Engineer: The target is Endonuclease III from Bombilactobacillus: MLTDPQIVTAMQMIMDEFPQAGPSLDARTNFQYMISVVLSAQTTDKAVNKITPKLFQKYPNPEDLAQATVPEVEELIKSIGLYHNKARHIIACAQEVLANFGGEVPHTKKELTTLSGVGTKTANVVLADRFQVPAFAVDTHVSHISQRLHFVAPKSSVQVVEKRVTQALDPKDWIHGHHALIEMGRKYNFNNEAQIKDLPVVRQCDQWEQENQLSD

The starting minibinder is: MKESDFSKIQLEELLDLIEFAEKFKTEQEYEDFVMDLDEDDFDPDVIEFFKENYGFKGGKLIRIR

Predicted structure:
């Protein structure tokens, strides 16, 4: 496995390739952003951005979405995967924001993760992108790349990935590092070795892994 | 655990997982989906049932129990 300094150097190489990496979900408010992140689970920001204009035209605020019925929301979001569960979650999330947080999105991980549809990774994304709280979210792209670059063992959980990267990387770089990893995963197919094996960061990390195994 | 033991909400969650996973074309897509399943998003009993009773082979979702 890579050492802390090796992970830092690899992450710096990735962030330097994507110096403008940042949030790509379209939203006008923190509530709309949080709902968009919930909807983005197991799907793309592009797919979510296609449905959110109509969704937020009809339900712009927690008060409006809390009053929606599941079939009404499903009809608006049915083009994205898992939309039955997502519809139930975002309605419940709006109700809980009203009931427990005065209609305002809370800004701690503990408070956010009490909301329906908001797990650790969603909370980290909301905190990073809307509240500038240092947080490092792990999705499929971040997890795949972290495993392939030898930051963690193959098949490591998202919690192991989060812990390992935040242990090595300075908090000031967590937001940019997260978005840069996502952009790298969009640009390069990390399931295709022919596409990635000659990338500078991949070659460097493979060399370090080989050297680290020889030093053991 | 059997489907007959699930509540209406648990059955709807299971059907949502099945419907989505039926769209996958590769084993890697399936493995990524299963790895990213979150107990904050789905009932833990539904997740466990799905993992124990479904798999991915030959480019499609299959029932293995």
């Amino acid at each position: 496995m890579l050492t802390d300094p090796q992970i830092v150097t690899a992450m710096q190489m990735i962030m330097d390739e994507f110096p403008q990496a940042g949030p790509s979900l379209d939203a006008r408010t923190n509530f709309q952003y949080m709902i968009s992140v919930v909807l983005s689970a197991q799907t793309t920001d592009k797919a979510v951005n296609k449905i959110t204009p109509k969704l937020f035209q009809k339900y712009p605020n927690p008060e409006d979405l809390a009053q929606a019925t599941v079939p009404e929301v499903e009809e608006l979001i049915k083009s994205i995967g898992l939309y039955h569960n997502k519809a139930r979650h975002i309605i419940a999330c709006a109700q809980e924001v009203l009931a427990n947080f005065g209609g305002e999105v809370p800004h701690t991980k503990k408070e956010l993760t009490t909301l329906s549809g908001v797990g650790t990774k969603t909370a980290n994304v909301v905190l990073a992108d809307r509240f500038q709280v240092p947080a490092f979210a792990v999705d499929t792209h971040v997890s795949h790349i972290s495993q392939r670059l030898h930051f963690v063992a193959p098949k490591s959980s998202v919690q192991v990935v989060e812990k390992r990267v935040t242990q090595a990387l300075d908090p000031k770089d967590w937001i940019h590092g997260h978005h840069a990893l996502i952009e790298m995963g969009r640009k390069y197919n990390f399931n295709n070795e022919a596409q990635i094996k000659d990338l500078p960061v991949v070659r460097q990390c493979d060399q370090w892994e080989q050297e680290n195994q020889l030093s053991d | 655990m059997k489907e007959s033991d699930f509540s209406k909400i648990q059955l709807e969650e299971l059907l949502d997982l099945i419907e989505f996973a039926e769209k996958f074309k590769t084993e890697q897509e399936y493995e990524d989906f299963v790895m990213d399943l979150d107990e904050d998003d789905f009932d833990p009993d539904v997740i466990e049932f799905f993992k124990e009773n479904y798999g991915f082979k030959g480019g499609k979702l299959i029932r293995i129990r």

Where does it sit?

Analyst: Its first helix lies against target L82, H84, N85 and R88, and its second against Q42, K121, T140 and H144. All structures and binding outcomes here are computed predictions, not experimental measurements.

Engineer: Binder D16 touches target L82 and H84 and hydrogen-bonds to the N85 backbone. What does D16W do?

Analyst: The modelled interaction gets much weaker, and the binder has no reliable placement. Tryptophan may be too bulky here.

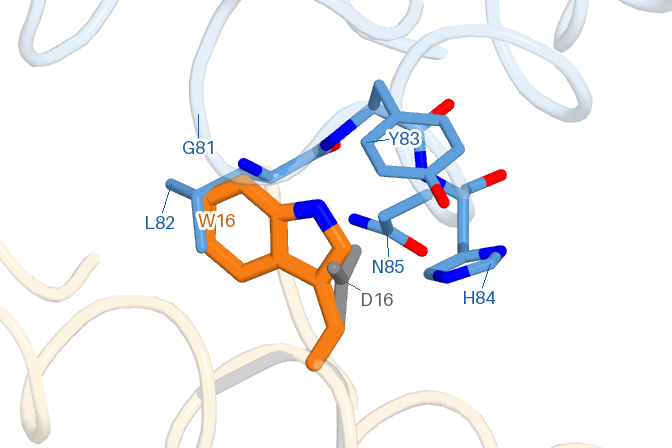
D16W, overlaid on the earlier pose, with the old side chain gray, the new orange, and target L82, H84 and N85 blue. Dashes in these pictures mark polar contacts in a single prediction; a bond that most other predictions lack is treated as absent in the text.

Engineer: What about E31Q, where the glutamate has no stable target contact?

Analyst: The prediction is essentially unchanged, so E31 stays. Glutamine finds no partner either, and binder D32 loses its hydrogen bond to target H144 at no evident cost.

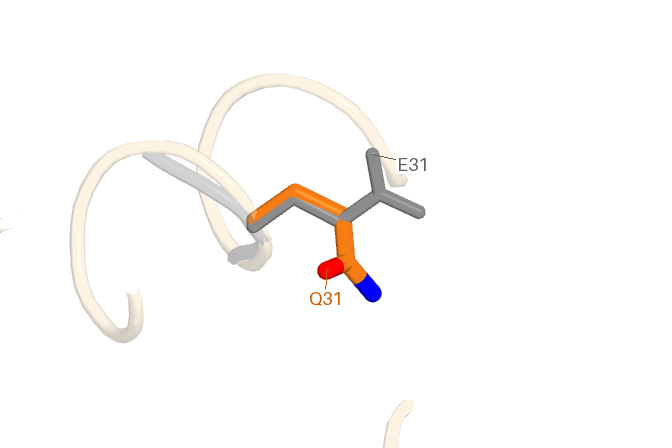
E31Q, with the old binder overlaid on the new pose and no target residue nearby.

Engineer: And E12D with F20A? E12 forms a salt bridge with target R88, while F20 rests against target Q42, G81 and L82.

Analyst: The pair is computed to be unfavorable, and the pose becomes uncertain. Losing the ring's packing is a plausible cause, but the shorter acid could also contribute.

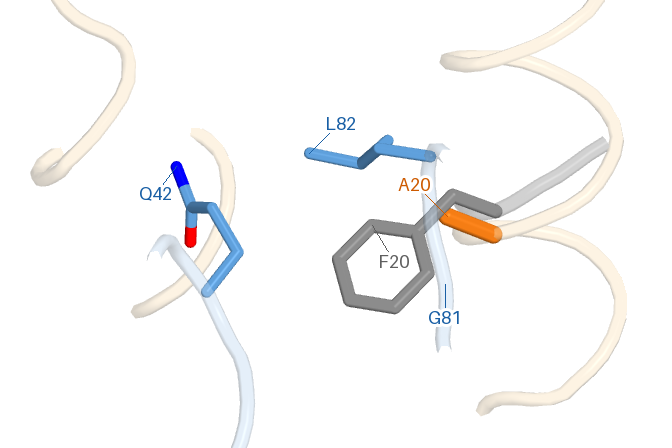
F20A beside target Q42, G81 and L82.

Engineer: Binder M35 grazes target S143 and Q147. How does M35H fare?

Analyst: It is computed to be neutral and is not kept. Histidine makes no lasting contact, but there is probably little to lose.

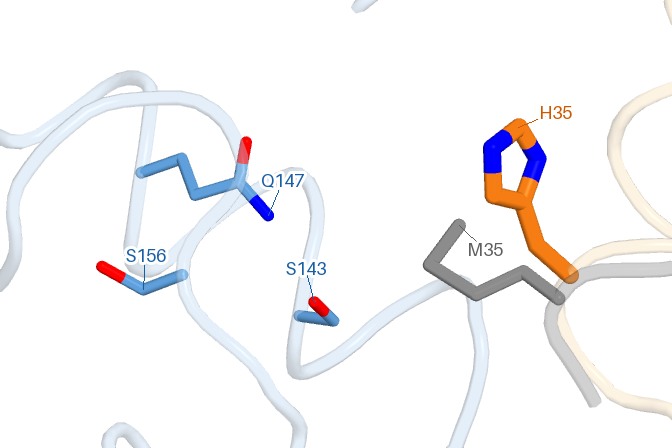
M35H beside target S143, Q147 and S156.

Engineer: In the binder's loop, D41 hydrogen-bonds through its backbone to target N85 and H89. What follows from D41G?

Analyst: The modelled interaction gets stronger, making this the best design so far. Glycine lightly touches target H89 and G117 to G119, while binder E13 and D16 gain hydrogen bonds to N85. Removing the side chain may let the loop settle against the target's backbone.

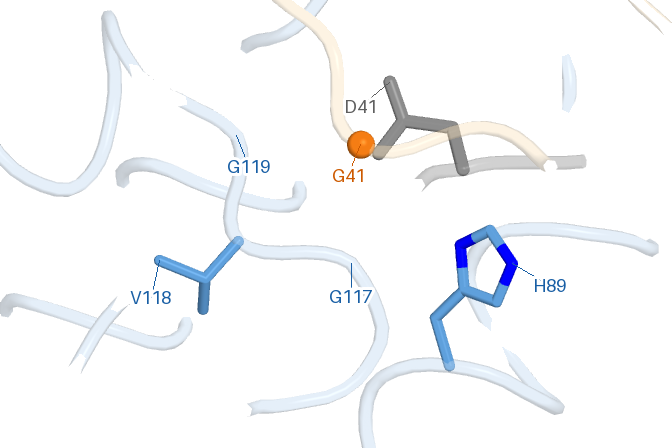
D41G beside target H89, G117, V118 and G119.

Engineer: Suppose we add E12L and D16Y. E12 pairs with target R88, and D16 contacts target L82, H84 and N85.

Analyst: Together they are favored by the calculation, and both carry forward. L12 brushes N85 and R88, Y16 lies against H84, and binder L17 now reaches L82. Nonpolar packing may outweigh the lost polar bonds, though neither substitution can take sole credit.

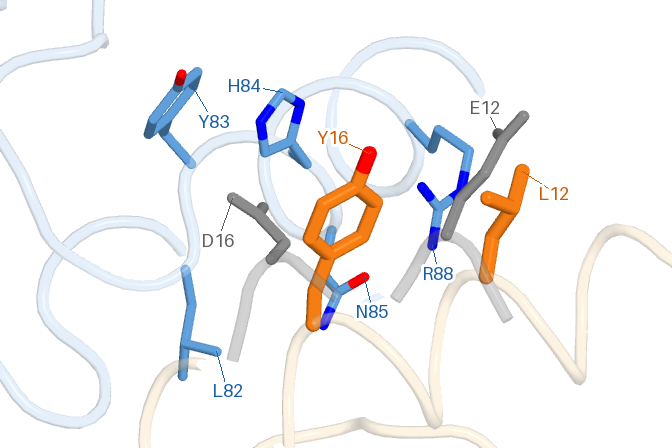
E12L and D16Y beside target L82, H84, N85 and R88.

Engineer: Binder E39 touches target V158 and hydrogen-bonds to Q159. Does E39D matter?

Analyst: The calculation is indifferent, so E39 remains. The shorter acid gives up V158 but keeps the Q159 bond, which may suffice.

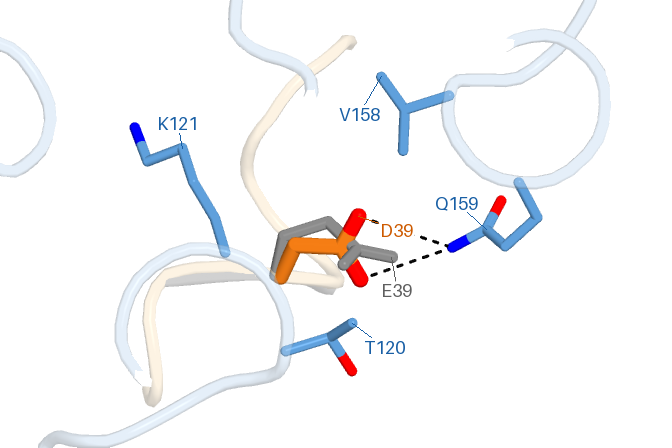
E39D beside target T120, K121, V158 and Q159.

Engineer: What about Y16Q, replacing the ring that rests on target H84?

Analyst: It is strongly disfavored by the calculation. Glutamine touches target L82, H84 and N85 and hydrogen-bonds to the backbone there, yet binder L17 loses L82. Tyrosine's ring may support packing that extra polar bonds cannot replace, without tryptophan's bulk.

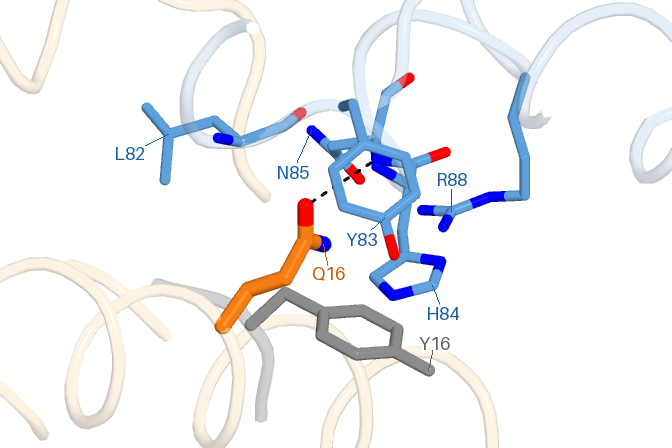
Y16Q beside target L82, H84 and N85.

Engineer: Consider E13G with F33N. E13 bonds to target R88 and H89, while F33 meets target Q42 through packing and a backbone hydrogen bond.

Analyst: This design is computed to be very unfavorable, with no dependable pose. Removing either the charge pair or the aromatic ring could be responsible, and glycine may also loosen the helix.

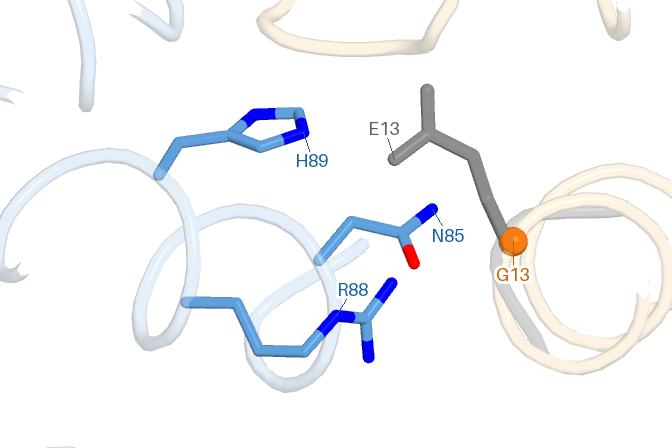
E13G, overlaid on the earlier pose, beside target N85, R88 and H89.

Engineer: And I9V with E13Q? I9 just reaches target R88, the salt-bridge partner of E13.

Analyst: The modelled interaction gets far weaker, and placement is again uncertain. Both designs that remove E13's charge suffer, suggesting it matters, but neither isolates it.

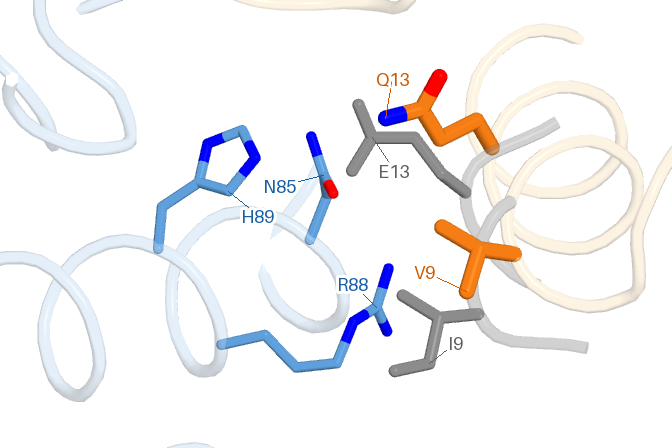
I9V and E13Q beside target N85, R88 and H89.

Engineer: Binder L37 only skims target Q42. What happens with L37S?

Analyst: It is disfavored by the calculation. Serine still skims Q42, but contacts shift elsewhere: binder L17 loses target L82, and binder D36 its salt bridge to target K121. Leucine may help position the helices.

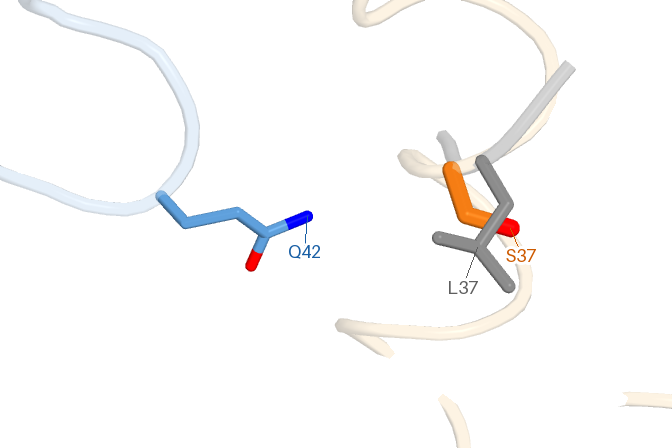
L37S beside target Q42.

Engineer: In the best design so far, D36 still has that bridge to K121. What does D36M do?

Analyst: It is computed to be favorable and is kept. Methionine nestles against target K121, D139 and T140, although binder D40 also loses a bridge to K121. A flexible, neutral chain probably suits lysine's hydrocarbon stem while avoiding repulsion from D139.

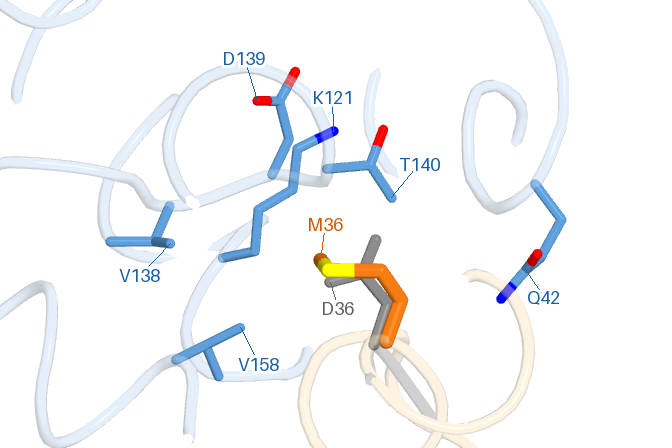
D36M beside target K121, D139 and T140.

Engineer: On that design, what about E39D with K51R? E39 contacts target V158 and Q159, and K51 has no regular target partner.

Analyst: The modelled interaction gets weaker, so both are dropped. D39 hydrogen-bonds to target T120 instead, and R51 remains unengaged. These contacts do not clearly explain the loss.

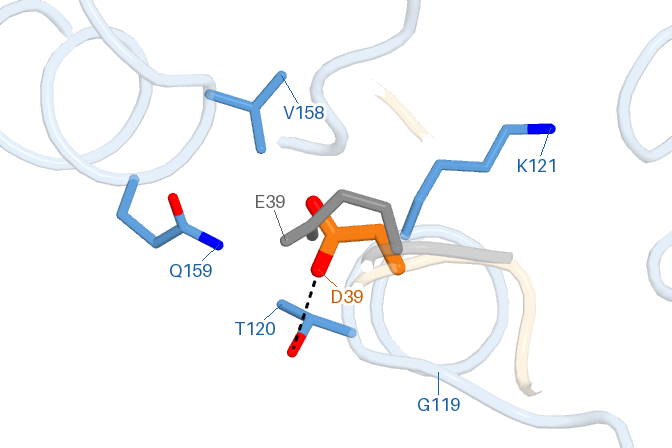
E39D beside target G119, T120, V158 and Q159.

Engineer: Binder Q28 lies against target N191. How does Q28L fare?

Analyst: It is computed to be highly unfavorable. Leucine leaves N191 and only grazes target Q42 and T140, while binder F33 loses its backbone bond to Q42. A polar side chain here may keep the second helix aligned.

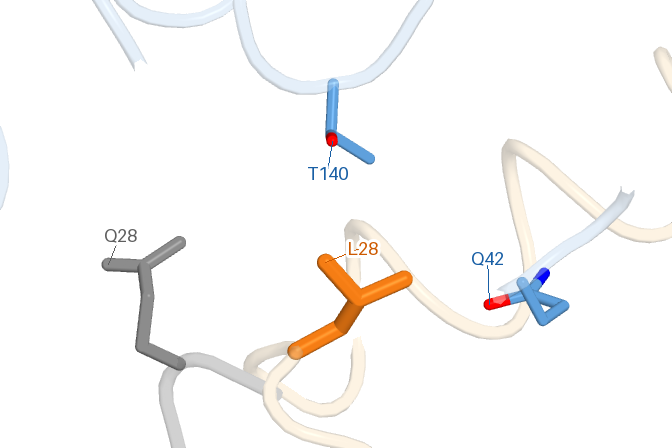
Q28L, with the old binder overlaid on the new pose, beside target Q42 and T140.

Engineer: What about E39D alone, with M36 present and E39 still touching target V158 and Q159?

Analyst: The modelled interaction holds about level, and E39 stays. Aspartate keeps the Q159 bond. The earlier pair's loss therefore seems to come from K51R or the combination.

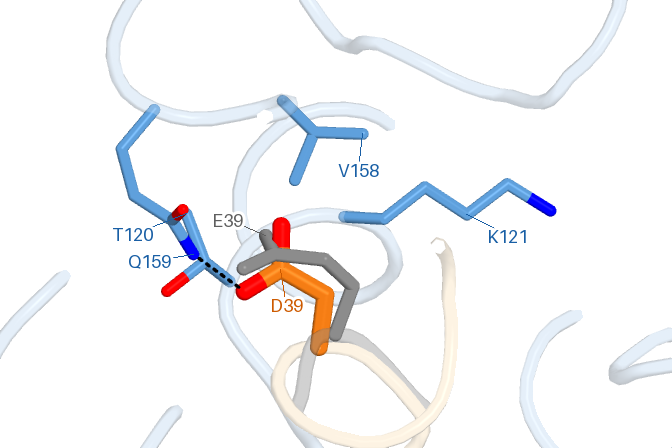
E39D near target T120, K121, V158 and Q159.

Engineer: Which design is best overall?

Analyst: The one carrying E12L, D16Y, D36M and D41G, which has a confidently predicted interface and is computed to be far more favorable than the start: MKESDFSKIQLLELLYLIEFAEKFKTEQEYEDFVMMLDEDGFDPDVIEFFKENYGFKGGKLIRIR

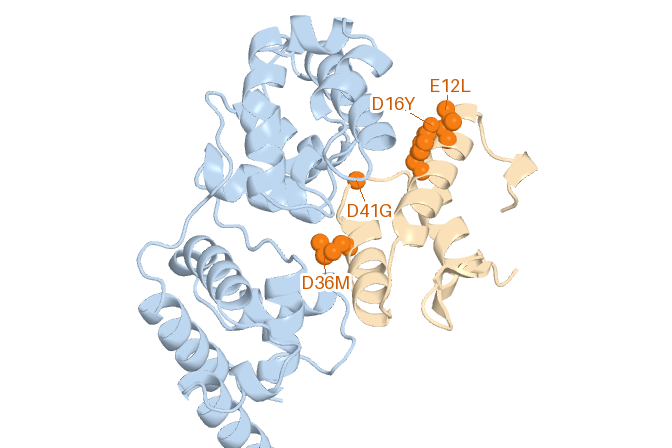
The final complex, with the target pale blue, the binder pale orange and the substituted side chains as orange spheres.

Engineer: So what does this target want from a binder?

Analyst: The predictions favor nonpolar packing bordered by polar contacts. Binder L17, F20 and F42 cover target L82, F20 and F33 meet target Q42, and tyrosine at 16 rests on target H84. Methionine is preferred to aspartate at 36, beside target K121 and D139. Glycine suits 41, where its backbone bonds to that of target G117.

Around these, the predictions favor keeping an acid at 13 for target R88 and H89, and glutamine at 28 for target N191. The evidence for 12, 13, 20 and 33 comes only from paired substitutions, and that for 17 and 42 only from contacts. Either acid at 39 can reach target Q159.

They argue against tryptophan or glutamine at 16, leucine at 28, serine at 37, and trading packing away simply to gain hydrogen bonds.